Researcher: A phenylalanine sits on a helix at this site, amid charged loops. The target is a response regulator transcription factor from the Terrabacteria group, and the binder is a nanobody, numbered sequentially rather than by an antibody scheme.

Target: MSQILIIEDEPRIAAFLEKGLRKHGYETAIATDGAEALKMVQQESFDLLLLDLGLPVKDGWTVLKELKQTQQNVPNVIILTARADDSDRFNSVQLGAKDYITKPFRLNELISRVQSILAGQ

Starting nanobody: QVQLVESGGGLVQPGGSLRLSCAASRSISDFIFIGWYRQAPGKERESVASHEADGGTEYADSVKGRFTISRDNAKNTVYLQMNSLKPEDTAVYYCTTISEEYEELSWGQGTQVTVSS

Modeller: All structures and binding effects here are computed, not measured. In the starting model, the binder's CDR3 lies across target I13 and F16 and pairs with the backbone at target F105 and L107. CDR1 and CDR2 meet target R12, while framework R45 reaches the target's acidic E8, D9 and D52.

Researcher: Rate E104->S, in CDR3, as positive, negative or null for predicted affinity.

Modeller: Negative, most likely. Binder E104 lies against target R106 and forms a salt bridge with it. Serine is short and uncharged, so it cannot replace that bridge, and the variant has no reliable placement on the target.

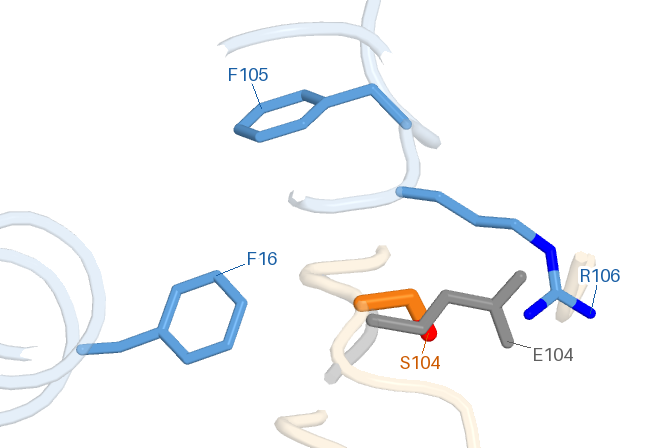
E104->S near target F16, F105 and R106, with the old side chain gray, the new one orange and target residues blue. In every panel, a dashed line is a polar contact in that particular model; the description keeps to bonds found in a majority of the models.

Researcher: E103->Y, next door: good idea or bad idea for binding?

Modeller: Bad idea; predicted binding drops sharply. Binder E103 bridges to target K23, rests on target L107 and shares a backbone hydrogen bond with it. Tyrosine removes the charge and adds a bulky ring that may not fit, though the pose is too uncertain to tell.

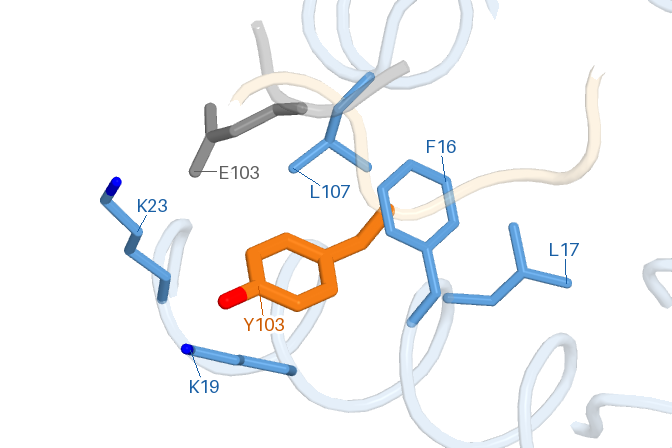
E103->Y laid onto the earlier design's pose, with target F16, K19, K23 and L107.

Researcher: Is S106->Y in CDR3 harmful or helpful to the complex?

Modeller: Harmful, by prediction. Binder S106 only grazes target P104, and with tyrosine no dependable pose emerges. Since little contact is there to lose, I suspect the ring's bulk.

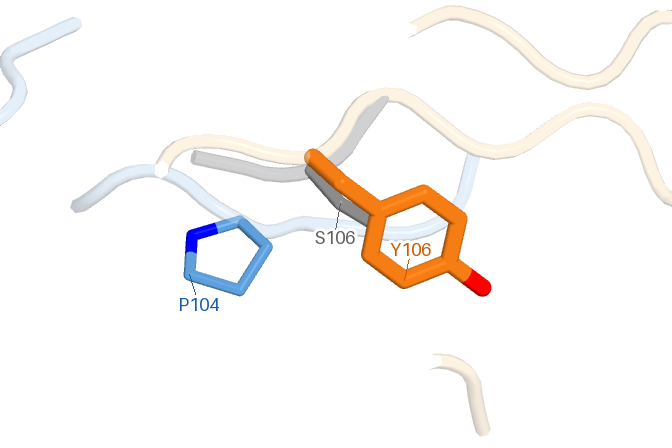
S106->Y beside target P104.

Researcher: Is the E58->S variant, in CDR2, predicted to strengthen or weaken binding?

Modeller: Neither; predicted binding stays about the same. Binder E58 forms a salt bridge with target R12, while serine makes no lasting contact. Binder E52 also pairs with that arginine, which may make this bridge dispensable. The starting sequence remains the working design.

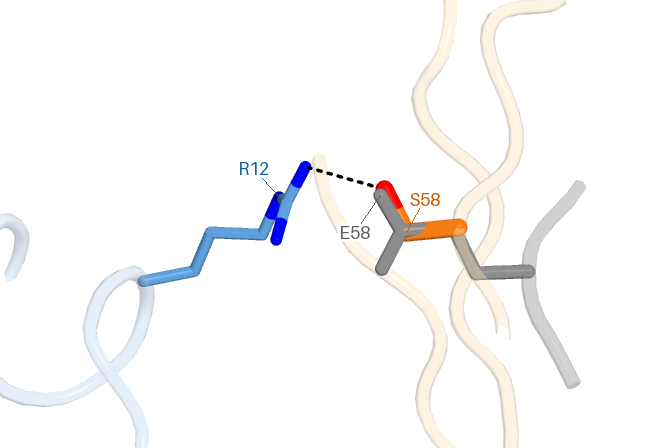
E58->S near target R12.

Researcher: Is E104->G an upgrade or a downgrade?

Modeller: A large predicted downgrade. Glycine has no side chain to reach target R106, and the complex has no convincing pose. Like serine it forfeits the charge, and it may loosen the loop too.

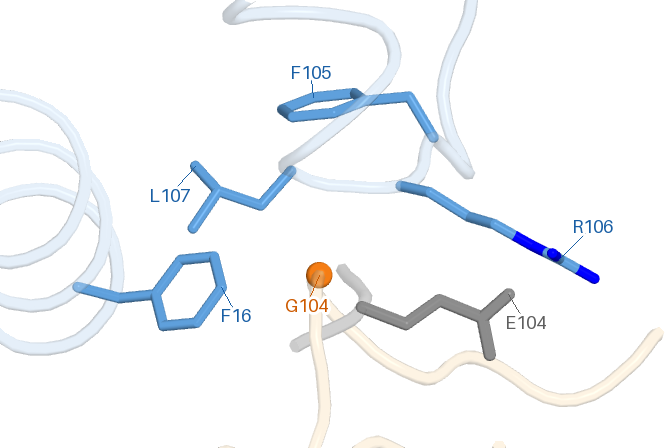
E104->G with target F16, F105, R106 and L107.

Researcher: How would you rate S106->G?

Modeller: Strongly positive, most likely, and it joins the working design. Glycine still only brushes target P104, but its surroundings shift. Binder W107 settles onto that proline, and binder Q1 hydrogen-bonds to the backbone of target F105 and R106, although binder L105 leaves target F16. Glycine's small size or backbone freedom may let its neighbours seat better.

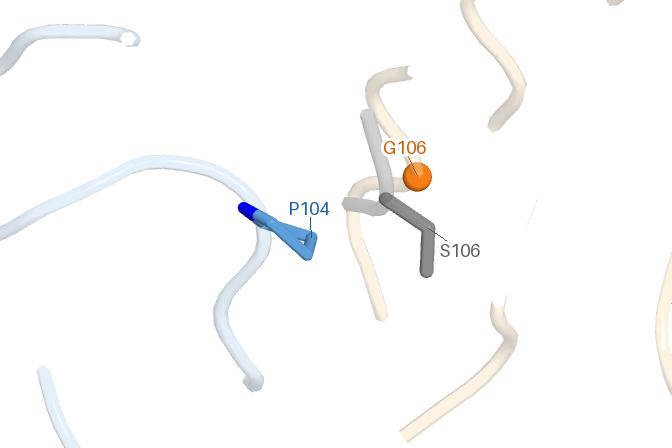
S106->G beside target P104.

Researcher: F33->Y/L105->V, in CDR1 and CDR3: good idea or bad?

Modeller: Good idea; predicted affinity rises, and both swaps are carried forward. Binder Y33 keeps the ring against target E10 and R12, and its hydroxyl allows a new hydrogen bond to E10. Binder V105 retains leucine's contacts with target I13, K103 and F105, including the backbone bond to F105, and also reaches target F16. Binder E103 gains F16 too, while Q1 loses its recent backbone bonds. Both swaps look chemically suitable, but neither can be credited alone.

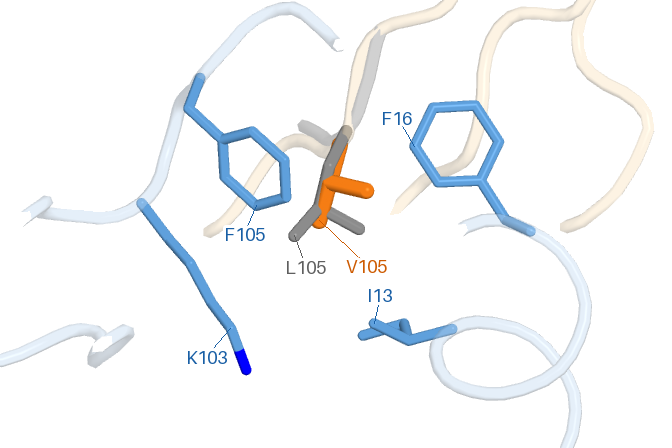
L105->V among target I13, F16, K103 and F105.

Researcher: On this working design, is E104->S harmful or helpful?

Modeller: Very harmful in the model. Serine still touches target R106, but the salt bridge is gone, and binder E103 slips off target F16. Touching the arginine apparently cannot substitute for pairing with its charge.

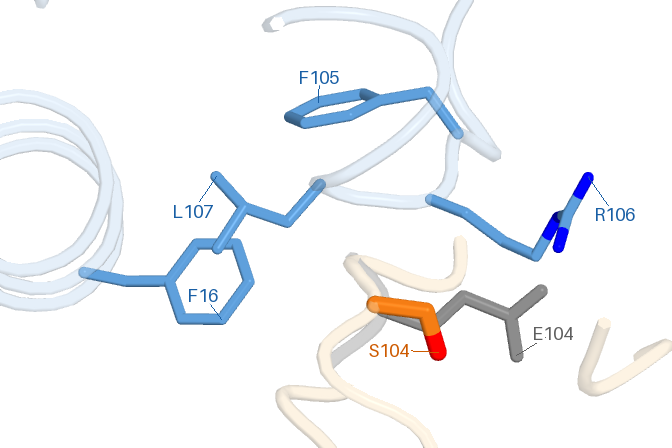
E104->S with target F16, F105, R106 and L107.

Researcher: Should Y102->E, in CDR3, strengthen or weaken binding?

Modeller: Neither; predicted binding holds steady, so tyrosine stays. Binder Y102 scarcely meets target R106, whereas glutamate forms a salt bridge with it. With binder E104 already there, a second acid may add little.

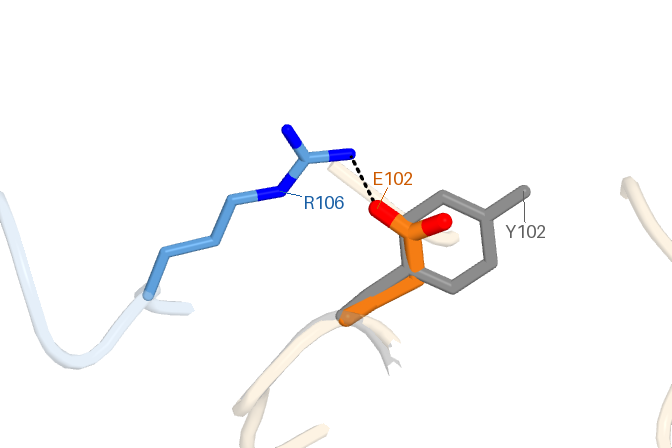
Y102->E near target R106.

Researcher: Upgrade or downgrade for E52->D/V105->T, in CDR2 and CDR3?

Modeller: A steep downgrade, as computed. The shorter aspartate keeps the salt bridge to target R12, but binder S50 and E58 lose their bonds to it. Threonine adds a hydrogen bond to the backbone of target F105, yet gives up valine's packing on target I13 and K103. New bridges to target K19 and K23 do not compensate. A hydroxyl may suit this greasy patch poorly, but either swap could be responsible.

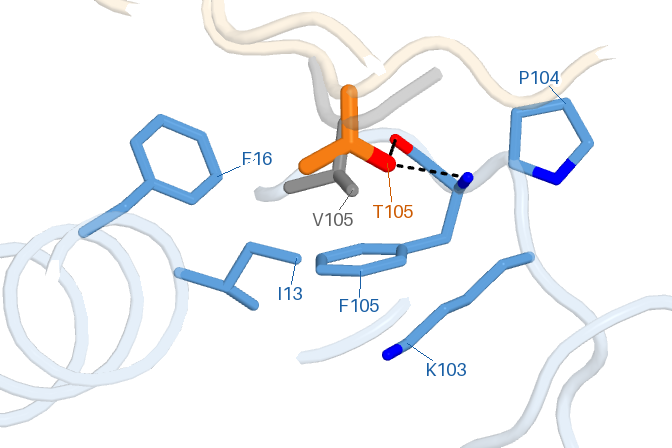
V105->T among target I13, F16, K103, P104 and F105.

Researcher: What is your rating for Y102->W?

Modeller: Strongly negative, most likely. Tryptophan, like tyrosine, only skims target R106. Elsewhere, binder V105 loses target K103 and binder S50 loses its hydrogen bond to target R12, although binder E52 and E100 gain contacts. The larger ring may disturb the loop, but its own contacts do not explain the drop.

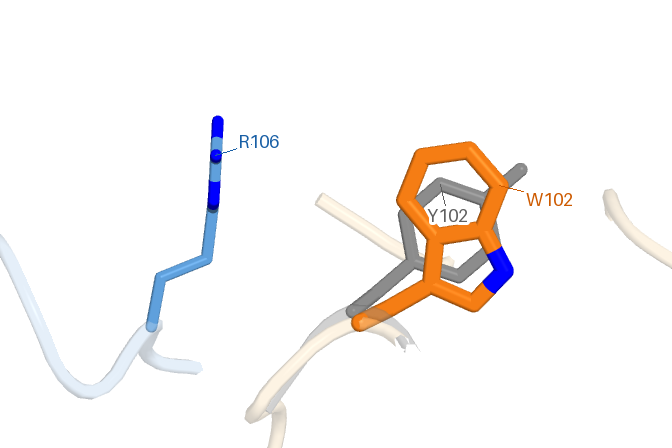
Y102->W near target R106.

Researcher: A53->S in CDR2: good or bad for binding?

Modeller: Good; predicted affinity rises, and the working design takes it. Neither alanine nor serine keeps a steady contact with the target. Neighbouring binder E52 now lies against target R12, so the effect may be indirect, through the shape of CDR2.

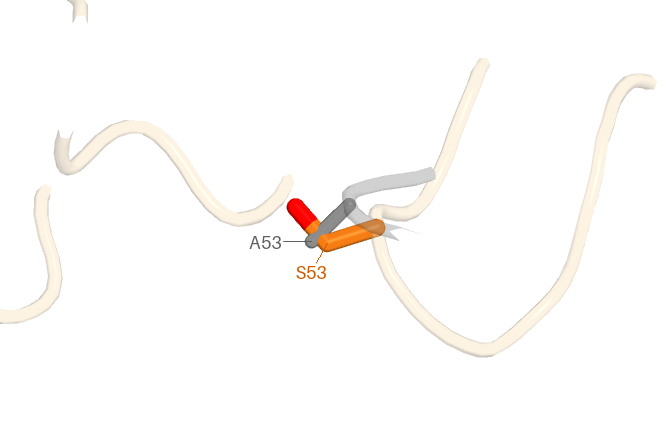
A53->S, with no target residue close enough to be drawn.

Researcher: Does Y33->H harm or help the complex?

Modeller: It is predicted to harm it greatly. Histidine stays on target R12 but loses both the packing and the hydrogen bond with target E10, perhaps because it is shorter. Binder R45, Y102 and V105 also shed contacts, despite gains at binder E100 and W107.

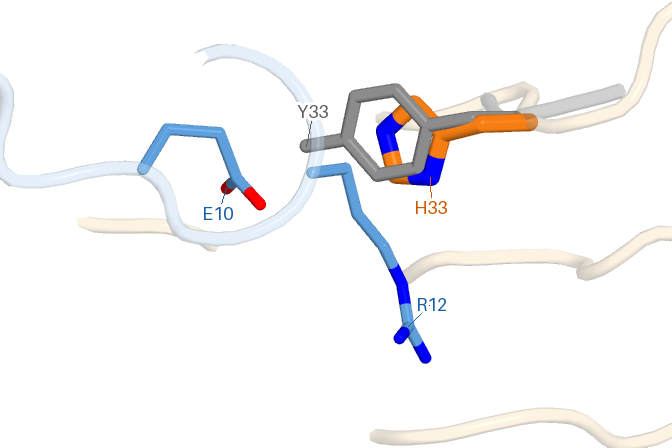
Y33->H with target E10 and R12.

Researcher: With S53 in place, does Y102->W strengthen or weaken binding?

Modeller: It is predicted to weaken it greatly. Both rings now rest on target R106, but with tryptophan binder V105 again loses target K103, and binder R45 loses a hydrogen bond to the backbone of target G54. That suggests the extra bulk shifts the wider interface.

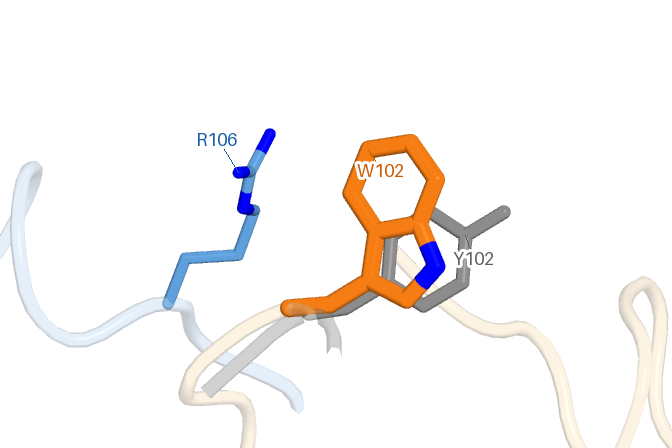
Y102->W beside target R106.

Researcher: And is E103->Y now an upgrade or a downgrade?

Modeller: A large predicted downgrade. Here binder E103 lies against target F16 and L107 and keeps its backbone bond to L107, while the tyrosine variant cannot be placed with confidence. There is no bridge to target K23 to lose this time, so poor fit seems a likelier common cause than lost charge.

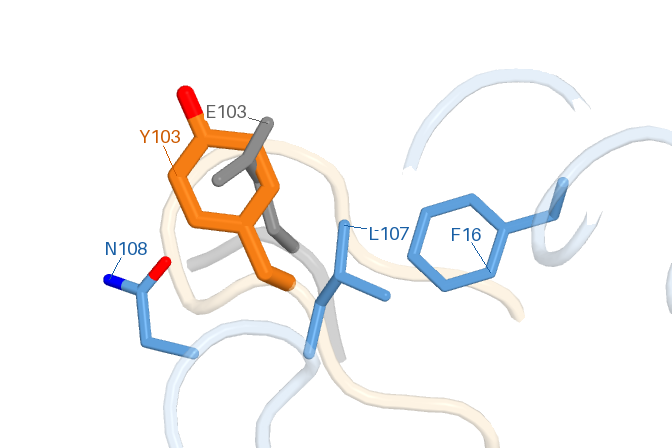
E103->Y with target F16, L107 and N108.

Researcher: Rate Y33->W/G106->A.

Modeller: Strongly negative, most likely. Tryptophan keeps target R12 but, like histidine, loses target E10. Alanine, like glycine, hardly touches target P104. Binder W107 gains target I13, while binder E52 and E58 lose contacts with target R12, and binder Y102 leaves target R106. The missing hydroxyl and the added methyl are both plausible causes, and this variant cannot separate them.

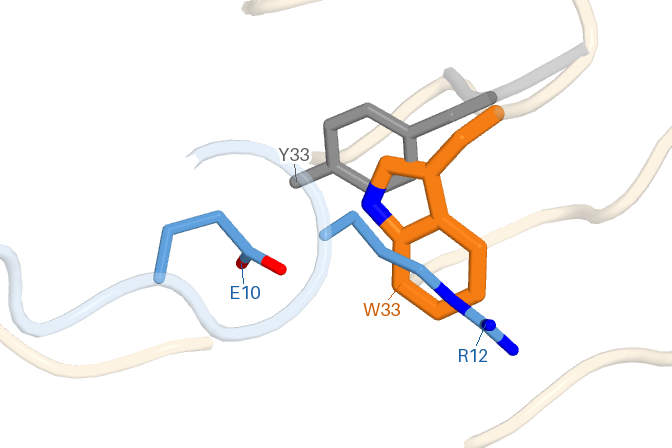
Y33->W with target E10 and R12.

Researcher: Which design is best overall?

Modeller: The one carrying F33->Y/A53->S/L105->V/S106->G. It is predicted to bind far better than the start, with a confidently modelled interface.

Final nanobody: QVQLVESGGGLVQPGGSLRLSCAASRSISDFIYIGWYRQAPGKERESVASHESDGGTEYADSVKGRFTISRDNAKNTVYLQMNSLKPEDTAVYYCTTISEEYEEVGWGQGTQVTVSS

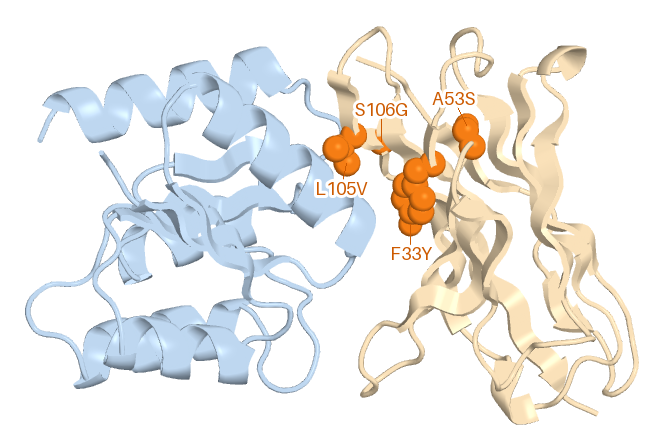
The final complex, target pale blue and binder pale orange, with side chains that differ from the start as orange spheres.

Researcher: What does this target want from a binder?

Modeller: The predictions favor nonpolar side chains over target I13 and F16, supplied by binder I98 and V105, with binder positions 105 and 103 pairing with the backbone of target F105 and L107. They favor glutamate at binder 104 for target R106, and tyrosine at binder 33 to span target E10 and R12. Glycine is preferred at binder 106 and serine at 53, apparently for indirect reasons.

The framework also contributes in the model, with binder Y37 on target E10, R45 on target D9 and D52, and W107 on target A82 and K103, though no swap tests those positions.

On the binder, the predictions argue against removing the charge at 104, placing tyrosine at 103 or 106, tryptophan at 102, or histidine at 33. Tryptophan at 33, alanine at 106, aspartate at 52 and threonine at 105 are suspect, but appear only in pairs. A second acid on an already paired target arginine seems to offer little.